The binder covers a mostly helical surface of a DUF2019 domain-containing protein from Aurantimonas sp. CSK15Z-1. One side of this surface is a largely hydrophobic stretch with a few polar groups. On the other side, an aspartate and two arginines lie among more nonpolar side chains.

Target: MKVPSLTNLSVEEILAIYVDAGVKQHDAIMVDRIGTFNRLCDILIAVEAELKGRPGDQRTAFLTLFDHSNWQVKLNAARAAAAVAPDHARQMLQEIRASQLEPQAADAGMFIRAMEDGILTPT

The starting design is a 65-residue helical minibinder: MSEIDYKKLVDYGLKFHLENQGMMVKGFLLLEEAAKKEDVEAIEKVVQKYLGKPLEEFLKEVEAQ

All structures here are computed, and every effect on binding is a prediction drawn from them, not a measurement.

At the start, the binder's helices 1 and 2 lie against target P103, D107, M110, F111, I119 and L120. The loop between them reaches target I29, I34, F37, N38, C41, L44 and I45, and helix 3 meets I34 and N38. Each trial edits the template, meaning the best design so far, and edits are carried forward only if they improve on it. Edits always name binder residues.

## Trial 1: F28M

For the F28M variant, predicted affinity for the target rises relative to the starting design. Binder F28, in helix 2, rests against target M110, and methionine keeps that contact. Binder L18 and L29 now reach M110 too, and binder K49 gains a salt bridge with target D32. A flexible chain in place of a rigid ring may let the neighbouring residues settle more closely around M110. F28M enters the template.

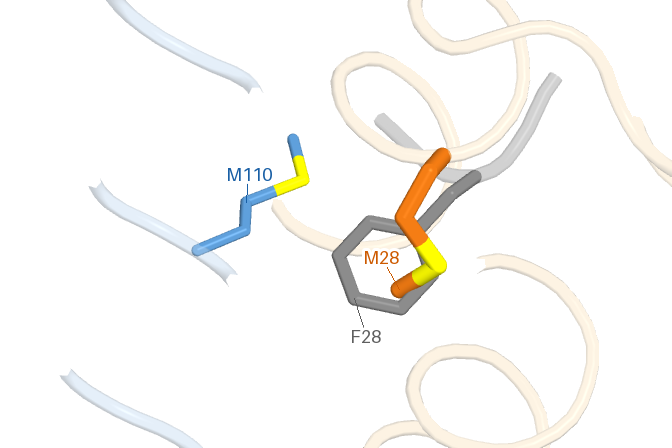
F28M beside target M110, with the old side chain in gray, the new one in orange and the target in blue. Throughout, dashed lines are the polar contacts of just the one model drawn; some don't hold up in repeat predictions, and the text doesn't count them.

## Trial 2: V25K

With V25K, the binder is predicted to hold the target far less firmly. Binder V25, in helix 2, fits against target P103, D107 and M110, whereas the lysine variant has no reliable placement. Although lysine could in principle pair with D107, the site seems to suit a compact nonpolar group better than a long charged one.

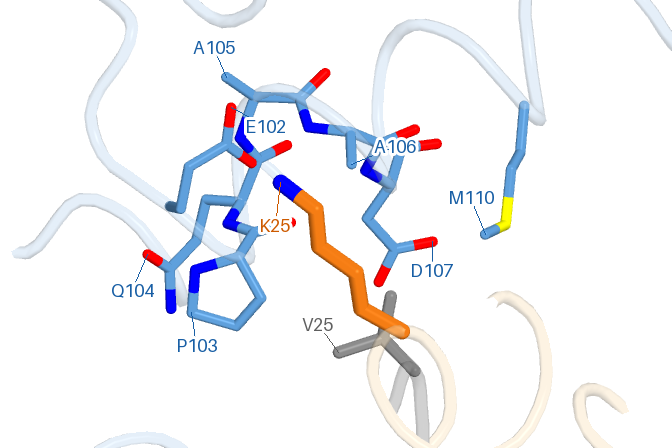
V25K laid onto the template's pose, near target P103, A106, D107 and M110.

## Trial 3: K15E

When it comes to K15E, modelled binding gets worse. Position 15, in helix 1, only grazes target I119 as either lysine or glutamate, so the contacts do not explain the loss. The charge reversal may matter at longer range or within the binder itself.

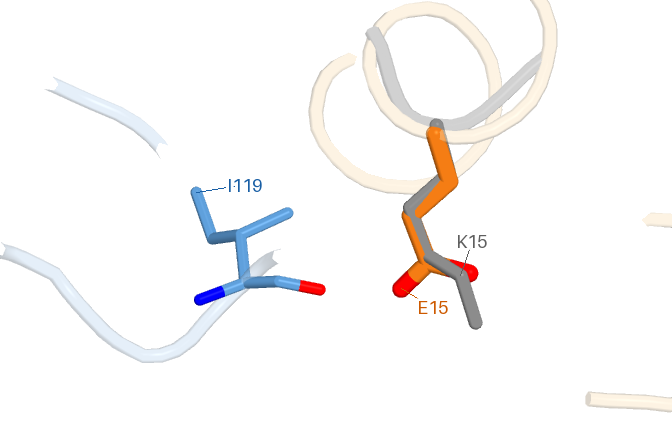
K15E next to target I119.

## Trial 4: D11L/L14I/Q21M

Should D11L/L14I/Q21M be adopted, the target is expected to be held much more weakly. In the template, helix 1 sets D11 against target I119 and L14 against target M110 and A114, while Q21 in the binder's loop brushes target I45. The variant cannot be positioned with confidence. Greater hydrophobicity opposite nonpolar residues is evidently not enough, though the edit responsible cannot be singled out.

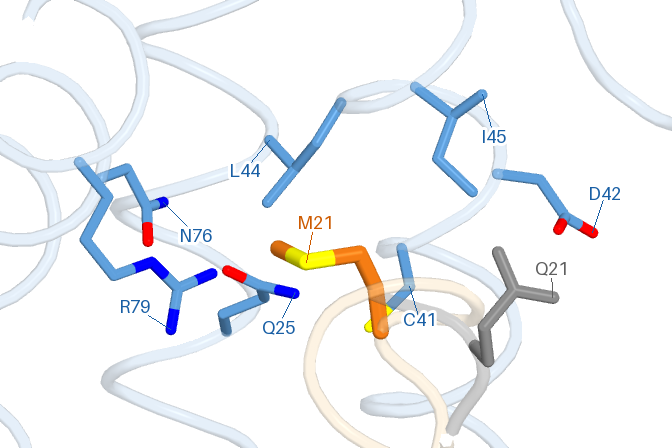
Q21M laid onto the template's pose, among target residues including C41, L44, I45 and R79.

## Trial 5: L14E/H17F/L18V

For L14E/H17F/L18V, computed affinity falls steeply. All three edits lie in helix 1. Binder H17 hydrogen-bonds to target D107, which phenylalanine cannot do, and F17 only skims target M110. Binder E14 keeps M110 but loses target A114, while V18 retains the leucine's contacts with target M110, F111 and L120 and adds A114.

The binder shifts. Its Q21 gains a hydrogen bond to target E48, but its D11, E19 and N20 leave target I119, L120 and C41, respectively. The lost bond to D107 and a carboxylate beside M110 are both plausible costs.

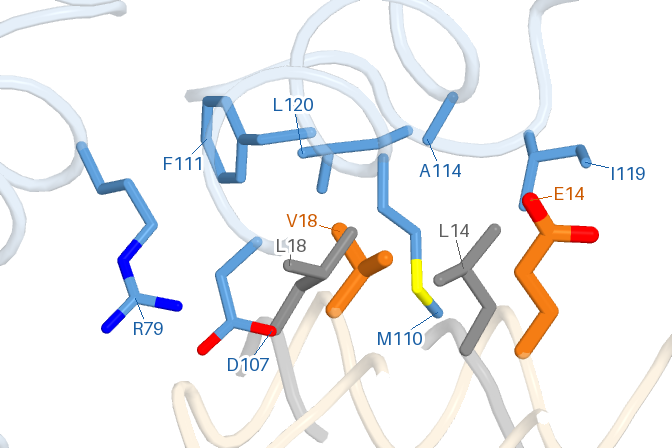
L18V and L14E with target residues including M110, F111, A114 and L120.

## Trial 6: N20K/Q21V/Y50A

With N20K/Q21V/Y50A, the modelled hold on the target is much looser. Binder N20, in the loop, nestles against target C41, L44 and I45, and Q21 lies at the edge of that patch. Binder Y50, in helix 3, leans on target I34 and bonds through its backbone to target N38. No dependable arrangement emerges for the variant. Placing a charge in the patch and removing the ring from I34 could each contribute.

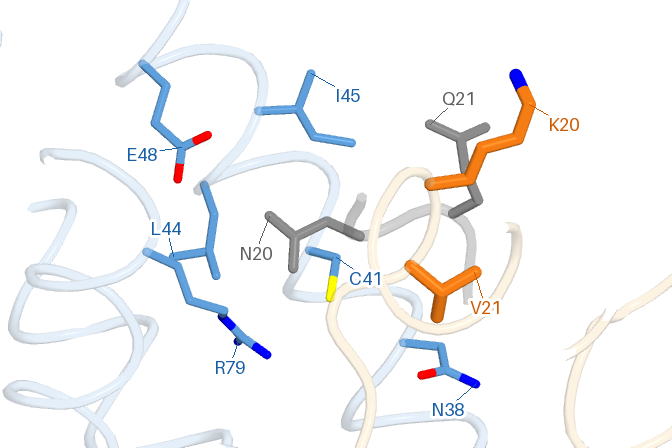
N20K and Q21V near target N38, C41, L44, I45, E48 and R79.

## Trial 7: N20M/M24Y/V25R

As for N20M/M24Y/V25R, predicted binding gets far worse, and the binder's position becomes uncertain. The template's N20 sits by target C41, L44 and I45, its loop residue M24 spans target I29, D32, I34 and F37, and its V25 faces target P103, D107 and M110. All three replacements are larger, so crowding is possible. Arginine at 25 echoes the lysine of trial 2, but is not tested alone.

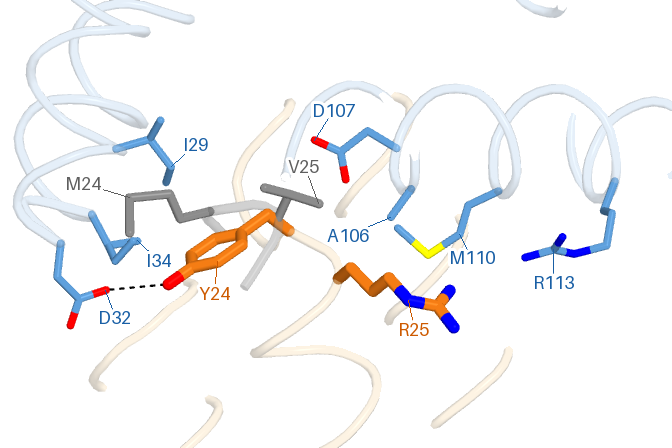
M24Y and V25R with target residues including I29, I34, D107 and M110.

## Trial 8: K49F

Should K49F be adopted, the expected grip on the target weakens sharply. Binder K49, in helix 3, lies along target I34 and forms a salt bridge with target D32. Phenylalanine could supply nonpolar contact but has no charge to offer, and the variant finds no convincing fit. Lysine probably suits this spot because it combines a hydrocarbon stem with a positive tip.

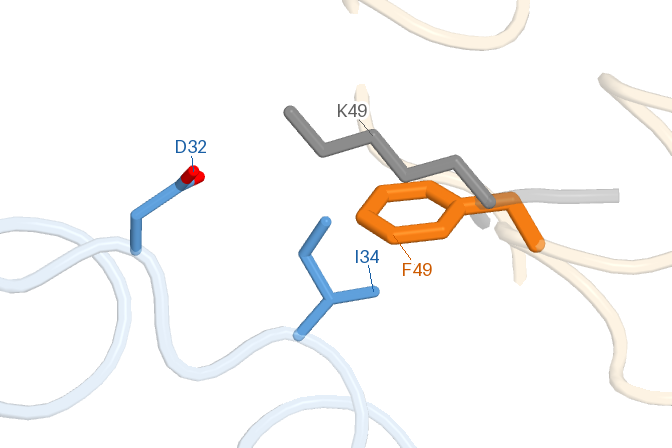
K49F beside target D32 and I34.

## Trial 9: L18W/G22A/Y50F

For L18W/G22A/Y50F, predicted affinity drops a long way. In the template, binder L18 meets target M110, F111 and L120, loop residue G22 lies just within reach of target N38, and Y50 covers target I34. The variant's contacts cannot be read reliably. Tryptophan may be too bulky, alanine may restrict a turn that glycine allows, or the tyrosine hydroxyl may be missed.

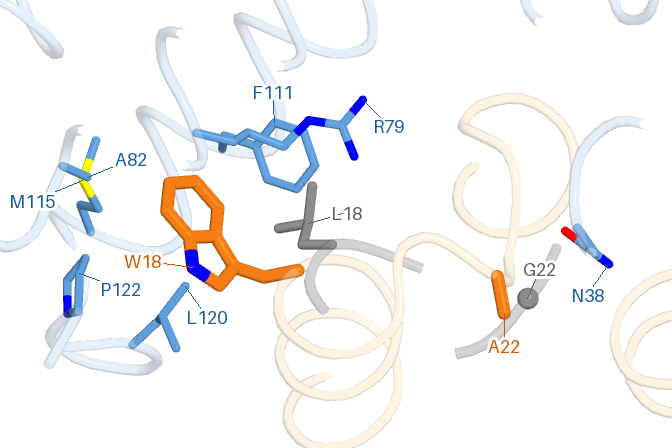
L18W and G22A amid target residues including N38, R79, F111 and L120.

## Trial 10: D11E/E19K/Y50H

With D11E/E19K/Y50H, the binder is computed to hold the target far less firmly. Binder H50 preserves the tyrosine's contact with target I34 and its backbone bond to target N38. The visible changes are mainly in helix 1, where E11 no longer stays on target I119, and K19 leaves target L120 for glancing contact with I45 and R79.

Binder L18 trades target M110 for A114 and V25 picks up target A106, while L14 loses A114 and N20 loses target L44. Helix 1 appears less well seated, perhaps partly because lysine is a poor neighbour for the positive R79.

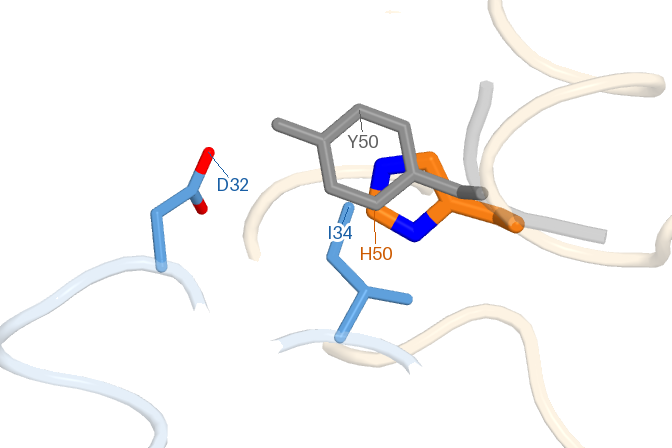
Y50H near target D32 and I34.

## Trial 11: E19R

In the case of E19R, modelled binding gets worse. Arginine lies against target L120 much as glutamate does, though binder L18 loses touch with target M110. That small change is not a clear explanation. Taken with trial 10, the result suggests that positive charge is unwelcome at position 19.

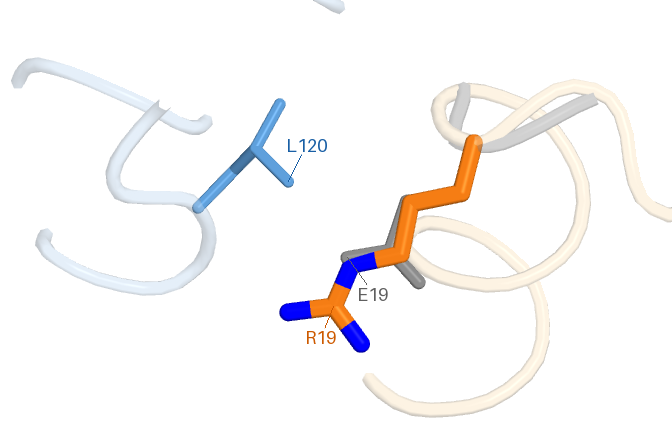
E19R against target L120.

## Trial 12: N20Y/L29F/Y50V

Should N20Y/L29F/Y50V be adopted, the target is predicted to be held far more weakly. The edits put rings where binder N20 meets target C41, L44 and I45 and where binder L29, in helix 2, meets target M110. They also remove the ring that binder Y50 lays on target I34. With no trustworthy model of this complex, overfilling the first two sites and underfilling the third remain conjectures.

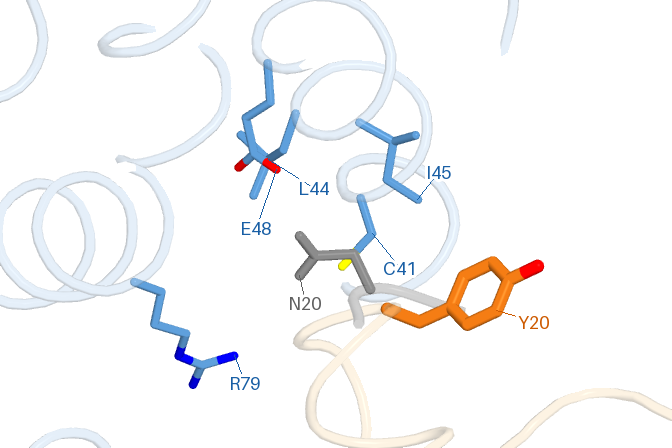
N20Y with target C41, L44, I45, E48 and R79.

## Trial 13: N20L

For the N20L variant, computed affinity falls heavily, and no binding position stands out. Leucine is close to asparagine in size and looks like a natural partner for target C41, L44 and I45. However, target E48 and R79 are nearby. This isolated edit suggests that position 20 needs a polar amide, whether for those surroundings or for the shape of the binder's loop.

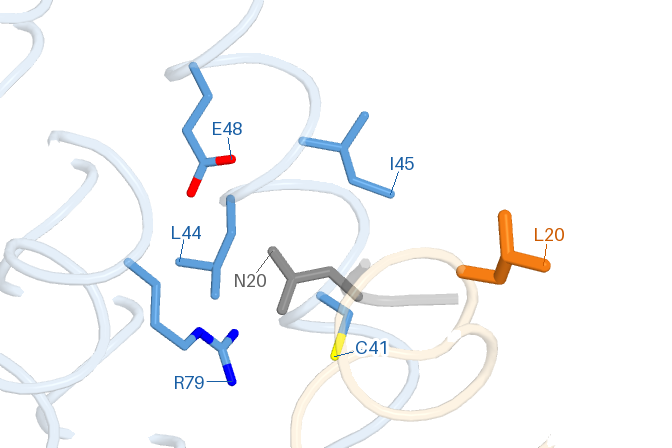
N20L laid onto the template's pose, near target C41, L44, I45, E48 and R79.

## Trial 14: L14F/N20R/L29Y

With L14F/N20R/L29Y, the predicted hold is much weaker, and the model leaves the docking unresolved. Binder L14 and L29 both touch target M110 in the template, and aromatic rings may crowd it. Arginine at 20 brings length and charge to the target's C41, L44 and I45 patch. These effects cannot be separated.

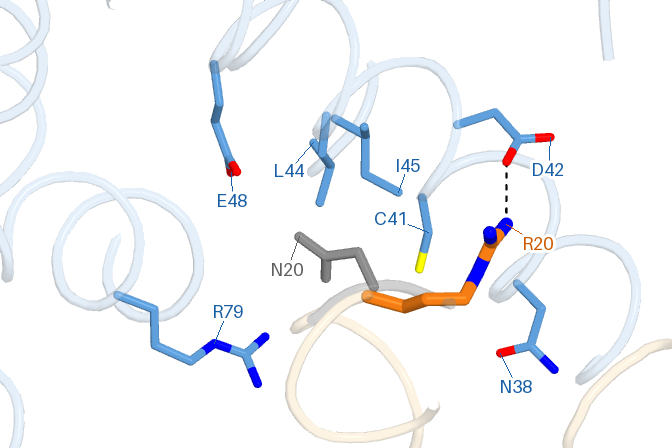
N20R among target residues including C41, L44, I45, E48 and R79.

## Trial 15: M23H

When it comes to M23H, expected binding gets far worse, with no credible placement on the target. Binder M23, in the loop, hydrogen-bonds to target N38 through its backbone. Histidine has the same backbone groups, so that contact does not account for the result. A rigid, polar ring may fit badly here or reshape the loop.

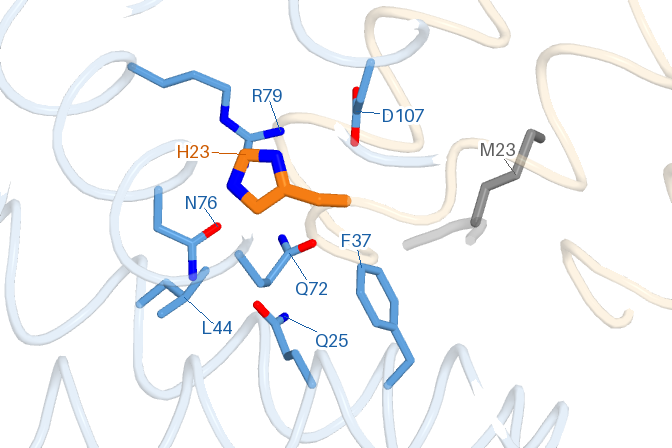
M23H laid onto the template's pose, near target residues including F37, L44, R79 and D107.

## Trial 16: L18Y/E19R/N20L

Should L18Y/E19R/N20L be adopted, the modelled grip is much weaker. Binder Y18 keeps the leucine's partners, reaches target R79, and hydrogen-bonds to the target's D107 side chain and the backbone of D107 and F111. Binder K26 also gains a salt bridge with target D32, and R19 stays on target L120. However, L20 withdraws from target C41 and L44 and scarcely reaches I45.

The new bonds do not rescue the design. E19R and N20L are each unfavorable alone, so the value of L18Y remains open.

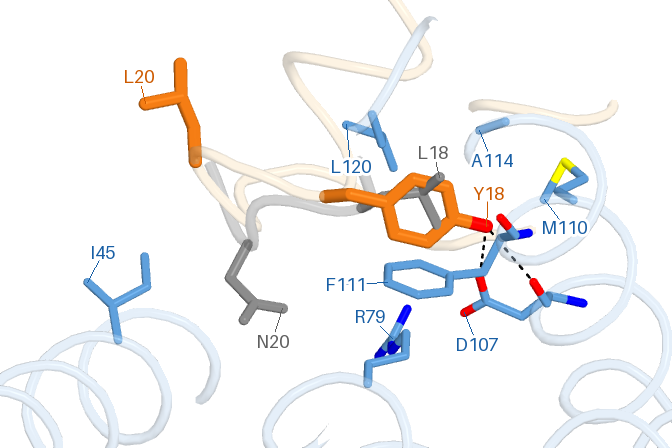
L18Y and N20L with target residues including I45, R79, D107 and F111.

## Trial 17: V25L/M28S/E32Q

For V25L/M28S/E32Q, predicted affinity falls steeply, and the complex is too uncertain to inspect. All three edits are in helix 2. Leucine adds bulk where binder V25 meets target P103, D107 and M110, and serine removes most of the side chain that binder M28 lays on M110. Glutamine lacks the charge behind binder E32's salt bridge with target R113. Any of these could be costly.

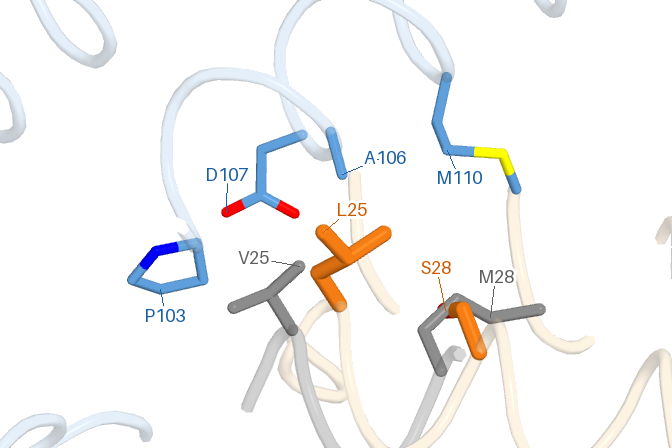
V25L and M28S near target P103, A106, D107 and M110.

## Trial 18: M24L

With M24L, the binder is expected to hold the target far less firmly. The unbranched M24 in the binder's loop extends across target I29, D32, I34 and F37, while the leucine variant yields no secure fit. Both residues are hydrophobic, so side-chain shape or an effect on the loop's conformation is the likelier cause.

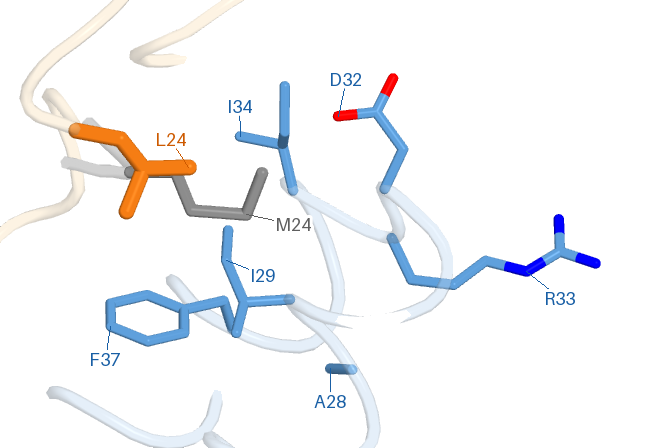
M24L among target residues including I29, D32, I34 and F37.

## Trial 19: N20Q/M24N/L30A

As for N20Q/M24N/L30A, predicted binding gets better. Binder Q20 keeps the contacts with target C41, L44 and I45 and adds a hydrogen bond to target E48, plausibly because an extra methylene extends the amide's reach. Binder N24 retains target I29 and F37 but gives up D32 and I34. Position 30, in helix 2, has no lasting contact as leucine or alanine.

Elsewhere, binder V25 gains target I29 and A106, L18 exchanges target M110 for A114, and L14 leaves both M110 and A114. Since the polar N24 is tolerated, the setback with M24L is unlikely to reflect a simple need for a long hydrophobic chain. The bond to E48 is an appealing reason for the gain, but no edit is isolated. All three enter the template.

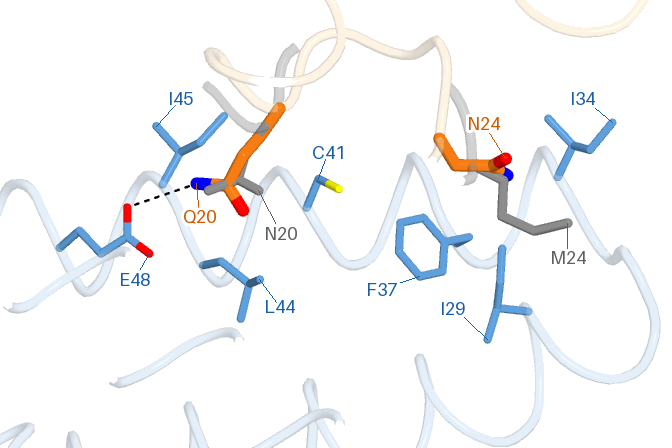
N20Q and M24N with target I29, I34, F37, C41, L44, I45 and E48.

## The final design

The best design carries N20Q/M24N/F28M/L30A. Its interface is modelled with confidence, and its predicted binding is far better than that of the start.

Final sequence: MSEIDYKKLVDYGLKFHLEQQGMNVKGMLALEEAAKKEDVEAIEKVVQKYLGKPLEEFLKEVEAQ

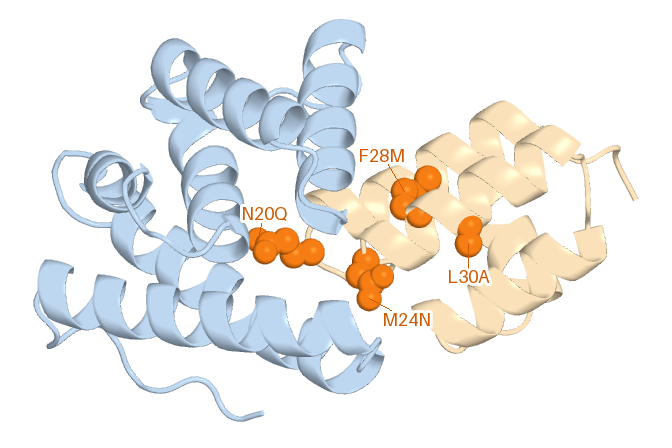
The final complex, with the target in pale blue, the binder in pale orange and the side chains that differ from the start as orange spheres.

## What this target wants

The predictions favor aliphatic side chains of moderate size around target M110, supplied by binder V25, M28 and L29. Methionine does better than phenylalanine at 28, and the compact V25 also reaches target I29, P103, A106 and D107. In helix 1, binder L18 covers target F111, A114 and L120, and L14 meets target I119. In helix 3, Y50 covers target I34.

They also favor matched polar partners: binder H17 for target D107, binder E32 for target R113, and binder K49 for target D32. At position 20, a neutral amide appears to suit the target's C41, L44 and I45 patch, with glutamine long enough to bond to E48. Position 24 can meet target I29 and F37 as methionine or, in the final combination, as asparagine.

Single edits argue against lysine at 25, phenylalanine at 49, leucine at 20 or 24, histidine at 23, and charge reversal at 15 or 19. New aromatic rings at 14, 17, 18, 20, 24 and 29 appear only in unfavorable combinations, which is weaker evidence against them. Overall, the predictions favor close shape fit and well-placed polar groups over added bulk or hydrophobicity, especially in the binder's loop.